User: The target is the bacterial CRISPR-associated endoribonuclease Cas2: MAEKHWHLITYDVRDPKRLRKVARALEGYGTRIQYSVFRCRLDPRAMEKLHWELNKLMEAEDDLLVIPLCPGCAAKVPTHSSGDQSDWGQPPPTFQIL

The starting design is a 94-residue minibinder: SAEARERARPAYFLVGLVFLDMSPEPGHEEKLLRAFDRAPLSTSNRRLFLEAAQEAARRRAKSEEEKRRMKAALERLKARMGDPELAGFRFNLN

Here is the predicted structure of the unmutated complex.
């Protein structure tokens, strides 16, 4: 079973309707930590699926940057300008199939 | 637009911090550099990223040795981007 890793995903989408669709897709994979930045803990198959979904939604003028994080580095990424406690040190809840 | 750039700057600052934290670890810098090979970034957003990462380095560096290390890491990132319009971009960590 492939191991999950943290990723930062940031985007700059030129069209407001596409922007909402991109954000909505990312909400299925992780949580927003800043405007246009999500954190997602994904194995390689899930990351490939997310890339495929985003590519279908985005156009040539849009920008996407996917940053894989090492485990130690994931704990260092700030998630809130005023908070000391961060969710970075904990994996996100596993998606629950009901 | 100017609004879009202002929205992207905090995100790129965060990514810059991550890059600077990862670059000293063996193999980790290369993982990040490969992410830029695959990124569909415009020249405008590449420039914005370099500017934001420079600011991240200014805040992170606590010594002249760290400034030199961080500047070298940012130069490797710029070189990996391979954007001829950015070849003249100069980092200033003062």
């Amino acid at each position: 079973m492939a191991e999950k890793h943290w990723h930062l995903i940031t985007y700059d989408v030129r069209d407001p309707k596409r922007l909402r669709k991109v954000a909505r897709a990312l909400e299925g994979y992780g949580t927003r930590i800043q405007y246009s930045v999500f954190r997602c803990r994904l194995d390689p198959r899930a990351m490939e699926k997310l890339h495929w979904e985003l590519n279908k939604l985005m156009e040539a003028e849009d920008d996407l940057l996917v940053i894989p994080l090492c485990p130690g580095c994931a704990a260092k990424v700030p998630t809130h300008s005023s908070g000391d406690q961060s969710d970075w040190g904990q994996p996100p809840p596993t998606f629950q199939i009901l | 637009s100017a609004e879009a750039r202002e929205r992207a700057r905090p995100a790129y600052f965060l990514v810059g911090l991550v890059f600077l934290d990862m670059s000293p670890e063996p193999g980790h810098e290369e993982k990040l550099l490969r992410a830029f090979d695959r990124a569909p970034l415009s020249t405008s957003n590449r420039r914005l990223f370099l500017e934001a990462a420079q600011e991240a380095a200014r805040r992170r560096a606590k010594s002249e040795e760290e400034k030199r290390r961080m500047k070298a890491a940012l130069e490797r990132l710029k070189a990996r981007m391979g954007d001829p319009e950015l070849a003249g971009f100069r980092f200033n960590l003062n």

How does it sit on the target?

Reply: Helix 1 lays L14, V15 and V18 against a nonpolar patch formed by target L8, I67, L69, V77 and P78. From helix 2, L32 and F36 rest on target I67 and L65. The following loop runs along target D63 and L64, and N45 in helix 3 hydrogen-bonds to target D12 and D63. All structures and binding effects here are computed, not measured, and may be mistaken.

User: What happens with V15→E and V18→E in the binder?

Reply: Computed binding goes down. These helix 1 valines cover target I67, L69 and V77, and the mutant has no reliable placement. Burying charges against that greasy surface is probably costly, though neither substitution is tested alone.

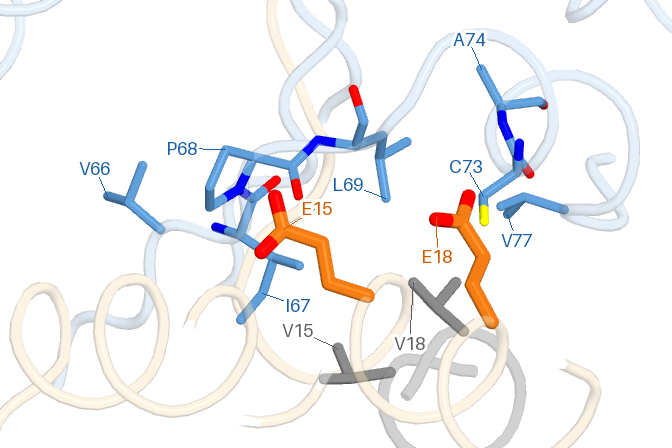
V15→E and V18→E overlaid on the earlier pose near target I67, L69 and V77, with old side chains gray, new ones orange and target residues blue. Only one of the repeated predictions is pictured each time, with dashes for its possible hydrogen bonds; the description keeps to bonds found in a majority of the models.

User: What about P10→L with A39→M?

Reply: This mutant ranks worse than the start. P10 in helix 1 only grazes target Q34, as loop residue A39 does target L64 and L65. Larger side chains may not fit, but the mutant's pose is too uncertain to tell.

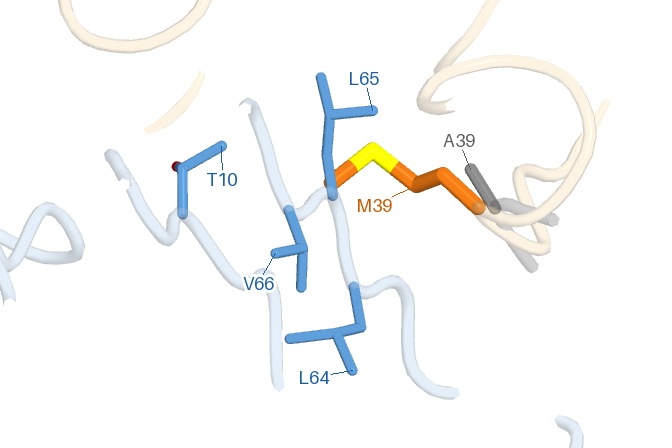
A39→M overlaid on the earlier pose beside target L64, L65 and V66.

User: And D37→E?

Reply: It comes out far ahead in the prediction and becomes the best design so far. Neither side chain at this helix 2 position steadily touches the target. Nearby, binder F36 gains contact with target I67, and binder A39 settles against target L65. Glutamate suits helices better than aspartate, so the benefit may be indirect.

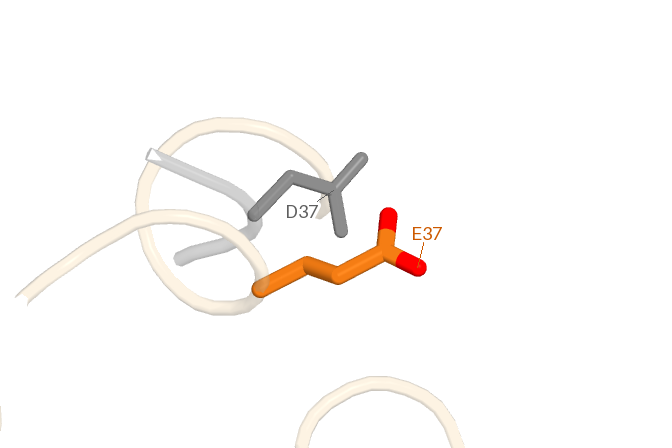
D37→E, with no target residue close enough to draw.

User: Keeping that, what do A11→Y and P40→N do?

Reply: They are expected to reduce affinity greatly, and no dependable pose emerges. A11 in helix 1 lightly brushes target T10 and the stretch from Q34 to V37, where tyrosine may be too bulky. Loop residue P40 lies against target L64 with a backbone-to-backbone hydrogen bond, which proline's rigidity may support.

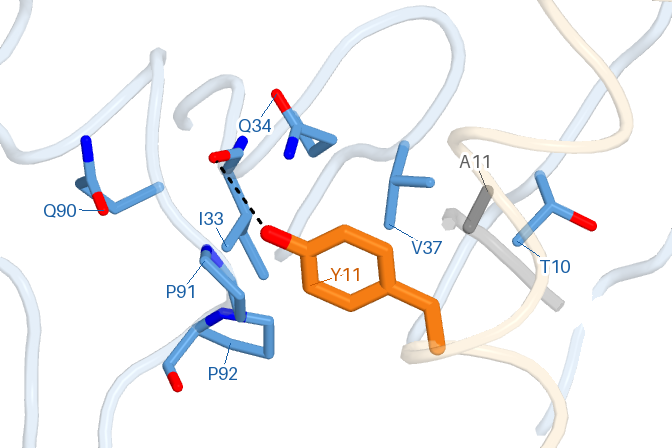
A11→Y near target T10, I33, Q34 and V37.

User: How about A8→N with S42→Y?

Reply: The pair ranks far worse. A8 in helix 1 has no steady partner, while the loop backbone at S42 hydrogen-bonds to target D63. A large ring might disturb that loop, but the mutant cannot be placed with confidence, and either substitution could be responsible.

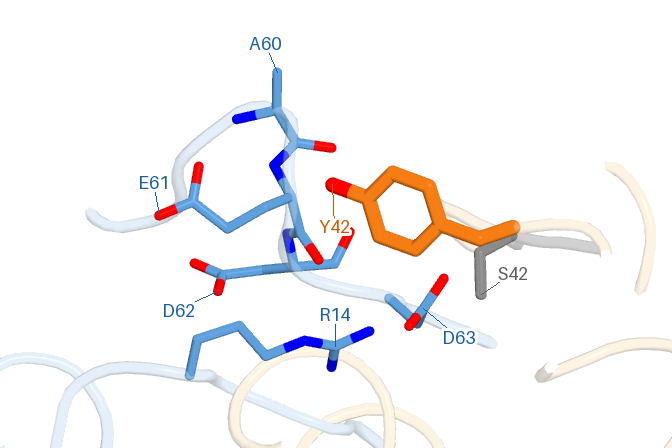
S42→Y overlaid on the earlier pose near target R14, D62 and D63.

User: What does L41→M do?

Reply: Computed binding is essentially unchanged, so leucine stays. In the loop it rests on target D63 and L65, which methionine only skims. Binder A39 loses target L65 while binder L14 gains target V77, perhaps evening things out.

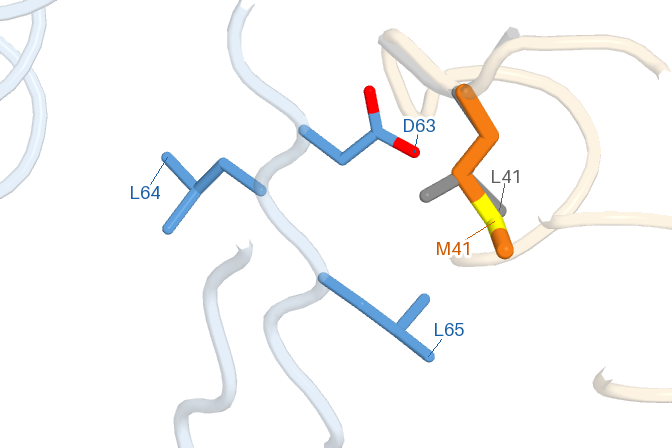
L41→M beside target D63, L64 and L65.

User: And Y12→N?

Reply: It is computed to be strongly unfavorable. This helix 1 tyrosine leans on target T10, and with asparagine the binder finds no convincing position. A short polar amide probably cannot replace the ring's broad surface.

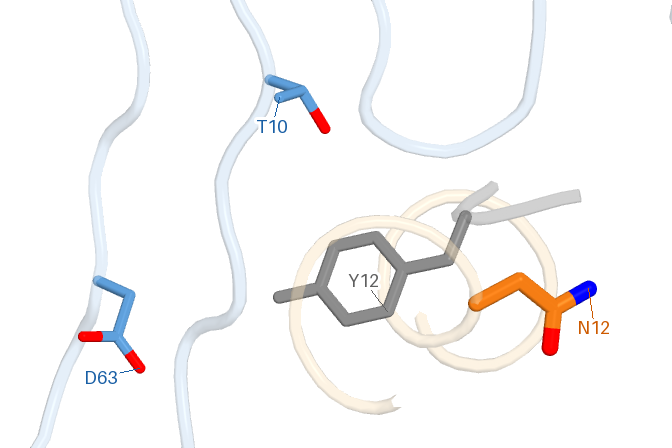
Y12→N near target T10 and D63.

User: What about A8→M with L32→F?

Reply: Computed binding goes up sharply, and both join D37→E in the best design so far. Methionine reaches target Y11, D12 and S36, where alanine makes no lasting contact. Phenylalanine takes over leucine's place on target I67. Binder S42 adds a hydrogen bond to target D63, while binder V15 leaves target I67. Methionine's reach plausibly helps, but the gain belongs to the pair.

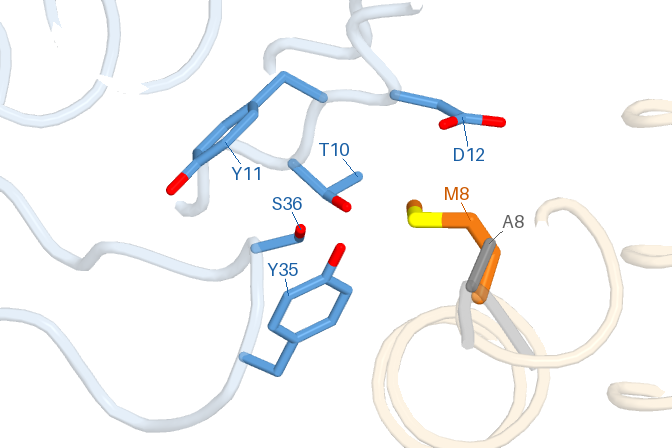
A8→M beside target Y11, D12 and S36.

User: From there, how do M8→N and P40→I fare?

Reply: They come out far behind in the prediction. The mutant gives up both the methionine on target Y11, D12 and S36 and the proline on target L64. Its pose is unresolved, and the two effects cannot be separated.

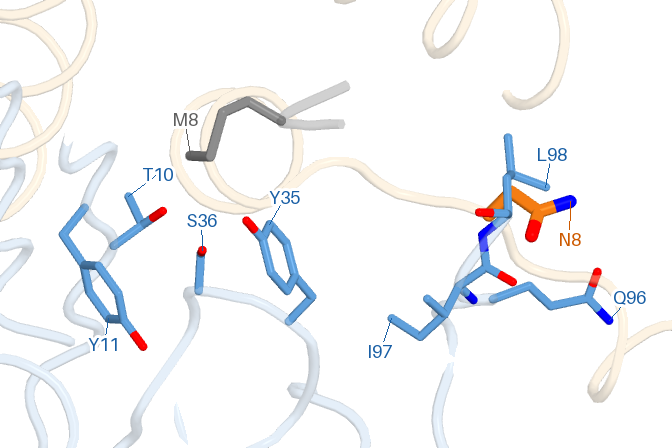
M8→N overlaid on the earlier pose near target Y11, Y35 and S36.

User: And M8→L alone?

Reply: It ranks far worse. Methionine's fit against target Y11, D12 and S36 gives way to no trustworthy pose. Leucine is also nonpolar, so shape probably matters: a branched side chain may not fit where a slender, flexible one does.

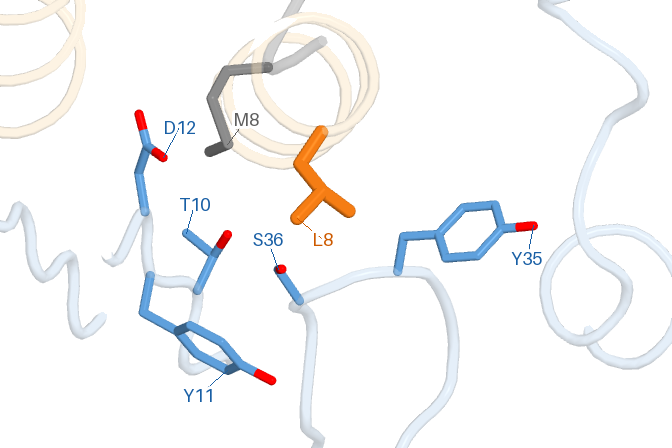
M8→L beside target Y11, D12 and S36.

User: What about M8→S?

Reply: Computed binding goes down, though less than with leucine. Serine just brushes target D12 and misses target Y11 and S36. Like the original alanine, it seems small enough to fit but too short to fill the space.

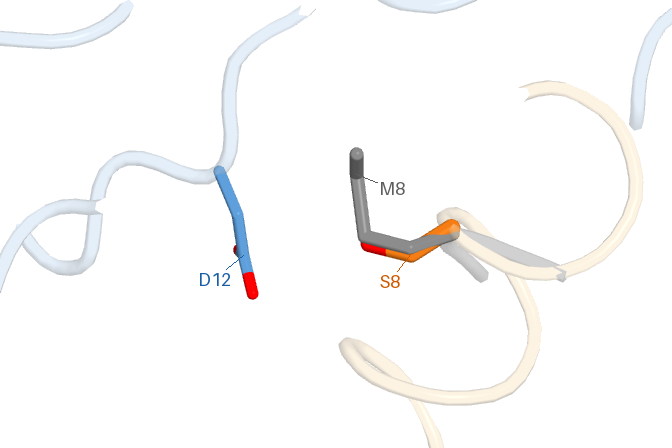
M8→S near target D12, with the old binder overlaid on the new pose.

User: What do P10→I and F32→E do?

Reply: Together they are computed to be highly unfavorable. The backbone hydrogen bond from binder P10 to target Q34 gives way to isoleucine lying against target Q34 and P91. Glutamate only skims target I67, P68 and C70, and is probably a poor replacement for the ring on I67. The binder shifts, bringing its Y12 and V15 onto target T10 and taking its M8 off target S36.

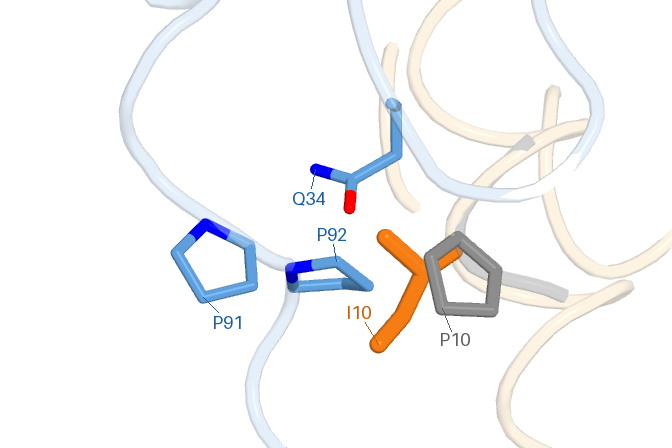
P10→I near target Q34, P91 and P92, with the old binder overlaid on the new pose.

User: How about R7→M with F36→V?

Reply: This mutant is expected to enhance affinity and becomes the best design so far. In helix 1, methionine rests on target Y35 as arginine does. In helix 2, valine hardly reaches target L65 and I67, which phenylalanine covers. Binder R5 gains contact with target R14, but these changes do not clearly explain the improvement.

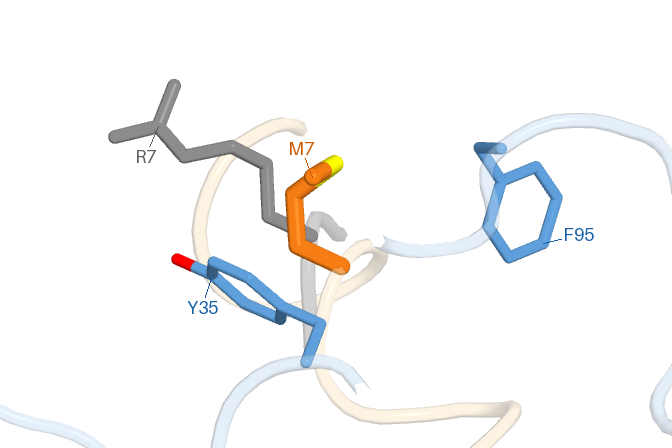
R7→M beside target Y35 and F95.

User: And V36→K on that design?

Reply: Computed binding goes down steeply, and the binder's placement becomes uncertain. Although valine touches target L65 and I67 only lightly, those nonpolar neighbors probably make a charge unwelcome.

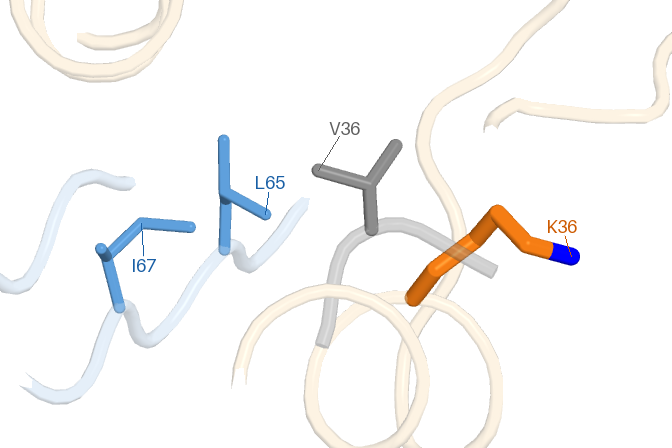
V36→K overlaid on the earlier pose near target L65 and I67.

User: What does N45→K do?

Reply: It comes out far behind in the prediction. Asparagine's hydrogen bonds to target D12 and D63 become salt bridges, but lysine also sits near the positive target R14. Binder R5 loses its salt bridge to target D12 and its contact with target R14. Repulsion and competition for the aspartate may outweigh the new pairings.

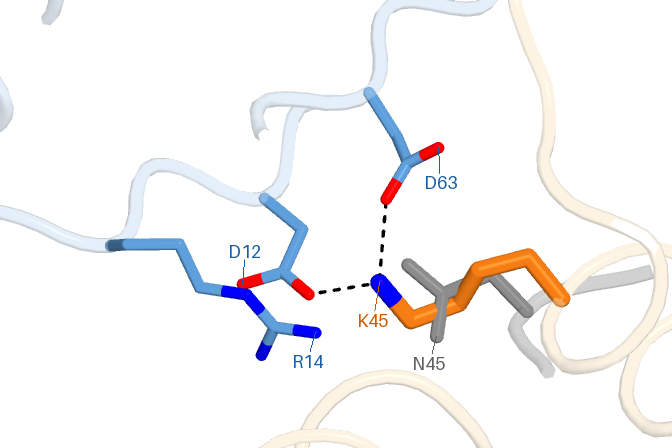
N45→K among target D12, R14 and D63.

User: And P10→M?

Reply: It ranks worse, so proline stays. Methionine keeps the contact with target F95 and adds target P92, but the backbone hydrogen bond to target Q34 disappears. Binder R5 and M8 also come off target R14 and S36, respectively, suggesting that proline helps position this part of helix 1.

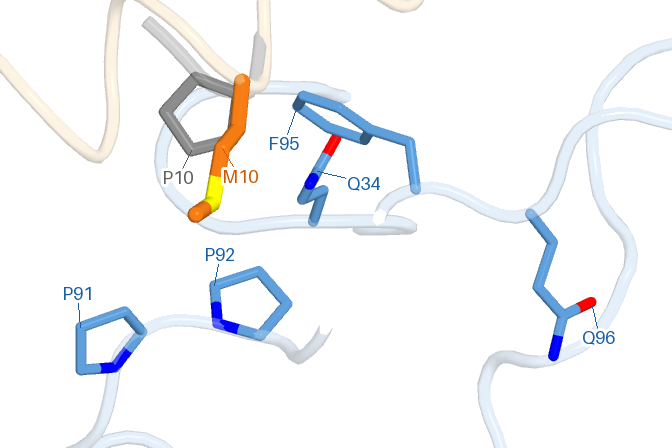
P10→M near target Q34, P92 and F95.

User: Which design is best overall?

Reply: The one carrying R7→M, A8→M, L32→F, F36→V and D37→E. It ranks far better than the start and has a confidently predicted interface.

Its sequence is: SAEAREMMRPAYFLVGLVFLDMSPEPGHEEKFLRAVERAPLSTSNRRLFLEAAQEAARRRAKSEEEKRRMKAALERLKARMGDPELAGFRFNLN

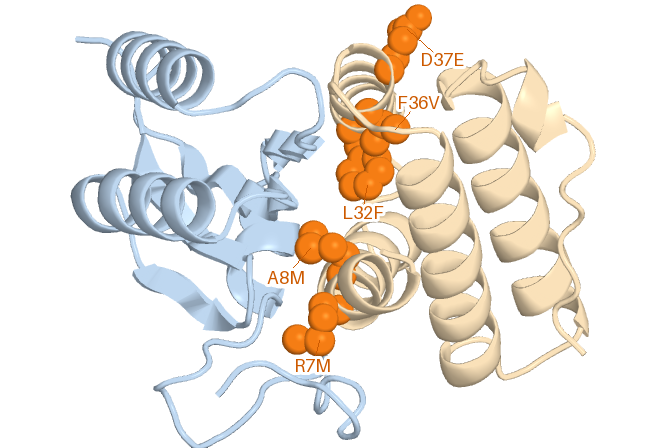
The whole final complex, with the target pale blue, the binder pale orange and side chains that differ from the start as orange spheres.

User: So what does this target want from a binder?

Reply: The predictions favor a broad nonpolar face beside a polar anchor. In helix 1, that means a slender methionine at 8 against target Y11, D12 and S36, proline at 10 by target Q34 and F95, and tyrosine over asparagine at 12. Nonpolar binder M7 covers target Y35, binder L14 covers target L8 and P78, and binder L17 and V18 meet target W88. In helix 2, they favor a nonpolar residue at 32 on target I67, and glutamate over aspartate at 37 despite its lack of steady contact.

The anchor pairs the backbone of binder P40 with target L64, and uses small, neutral hydrogen-bonding residues, binder S42 and N45, at target D63. N45 also reaches target D12, which forms a salt bridge with binder R5.

The predictions disfavor leucine or serine at binder position 8, methionine at 10, and lysine at 36 or 45. Glutamate at 15, 18 or 32, bulk at 11, 39 or 42, and replacing P40 also look risky, though that evidence comes only from paired substitutions.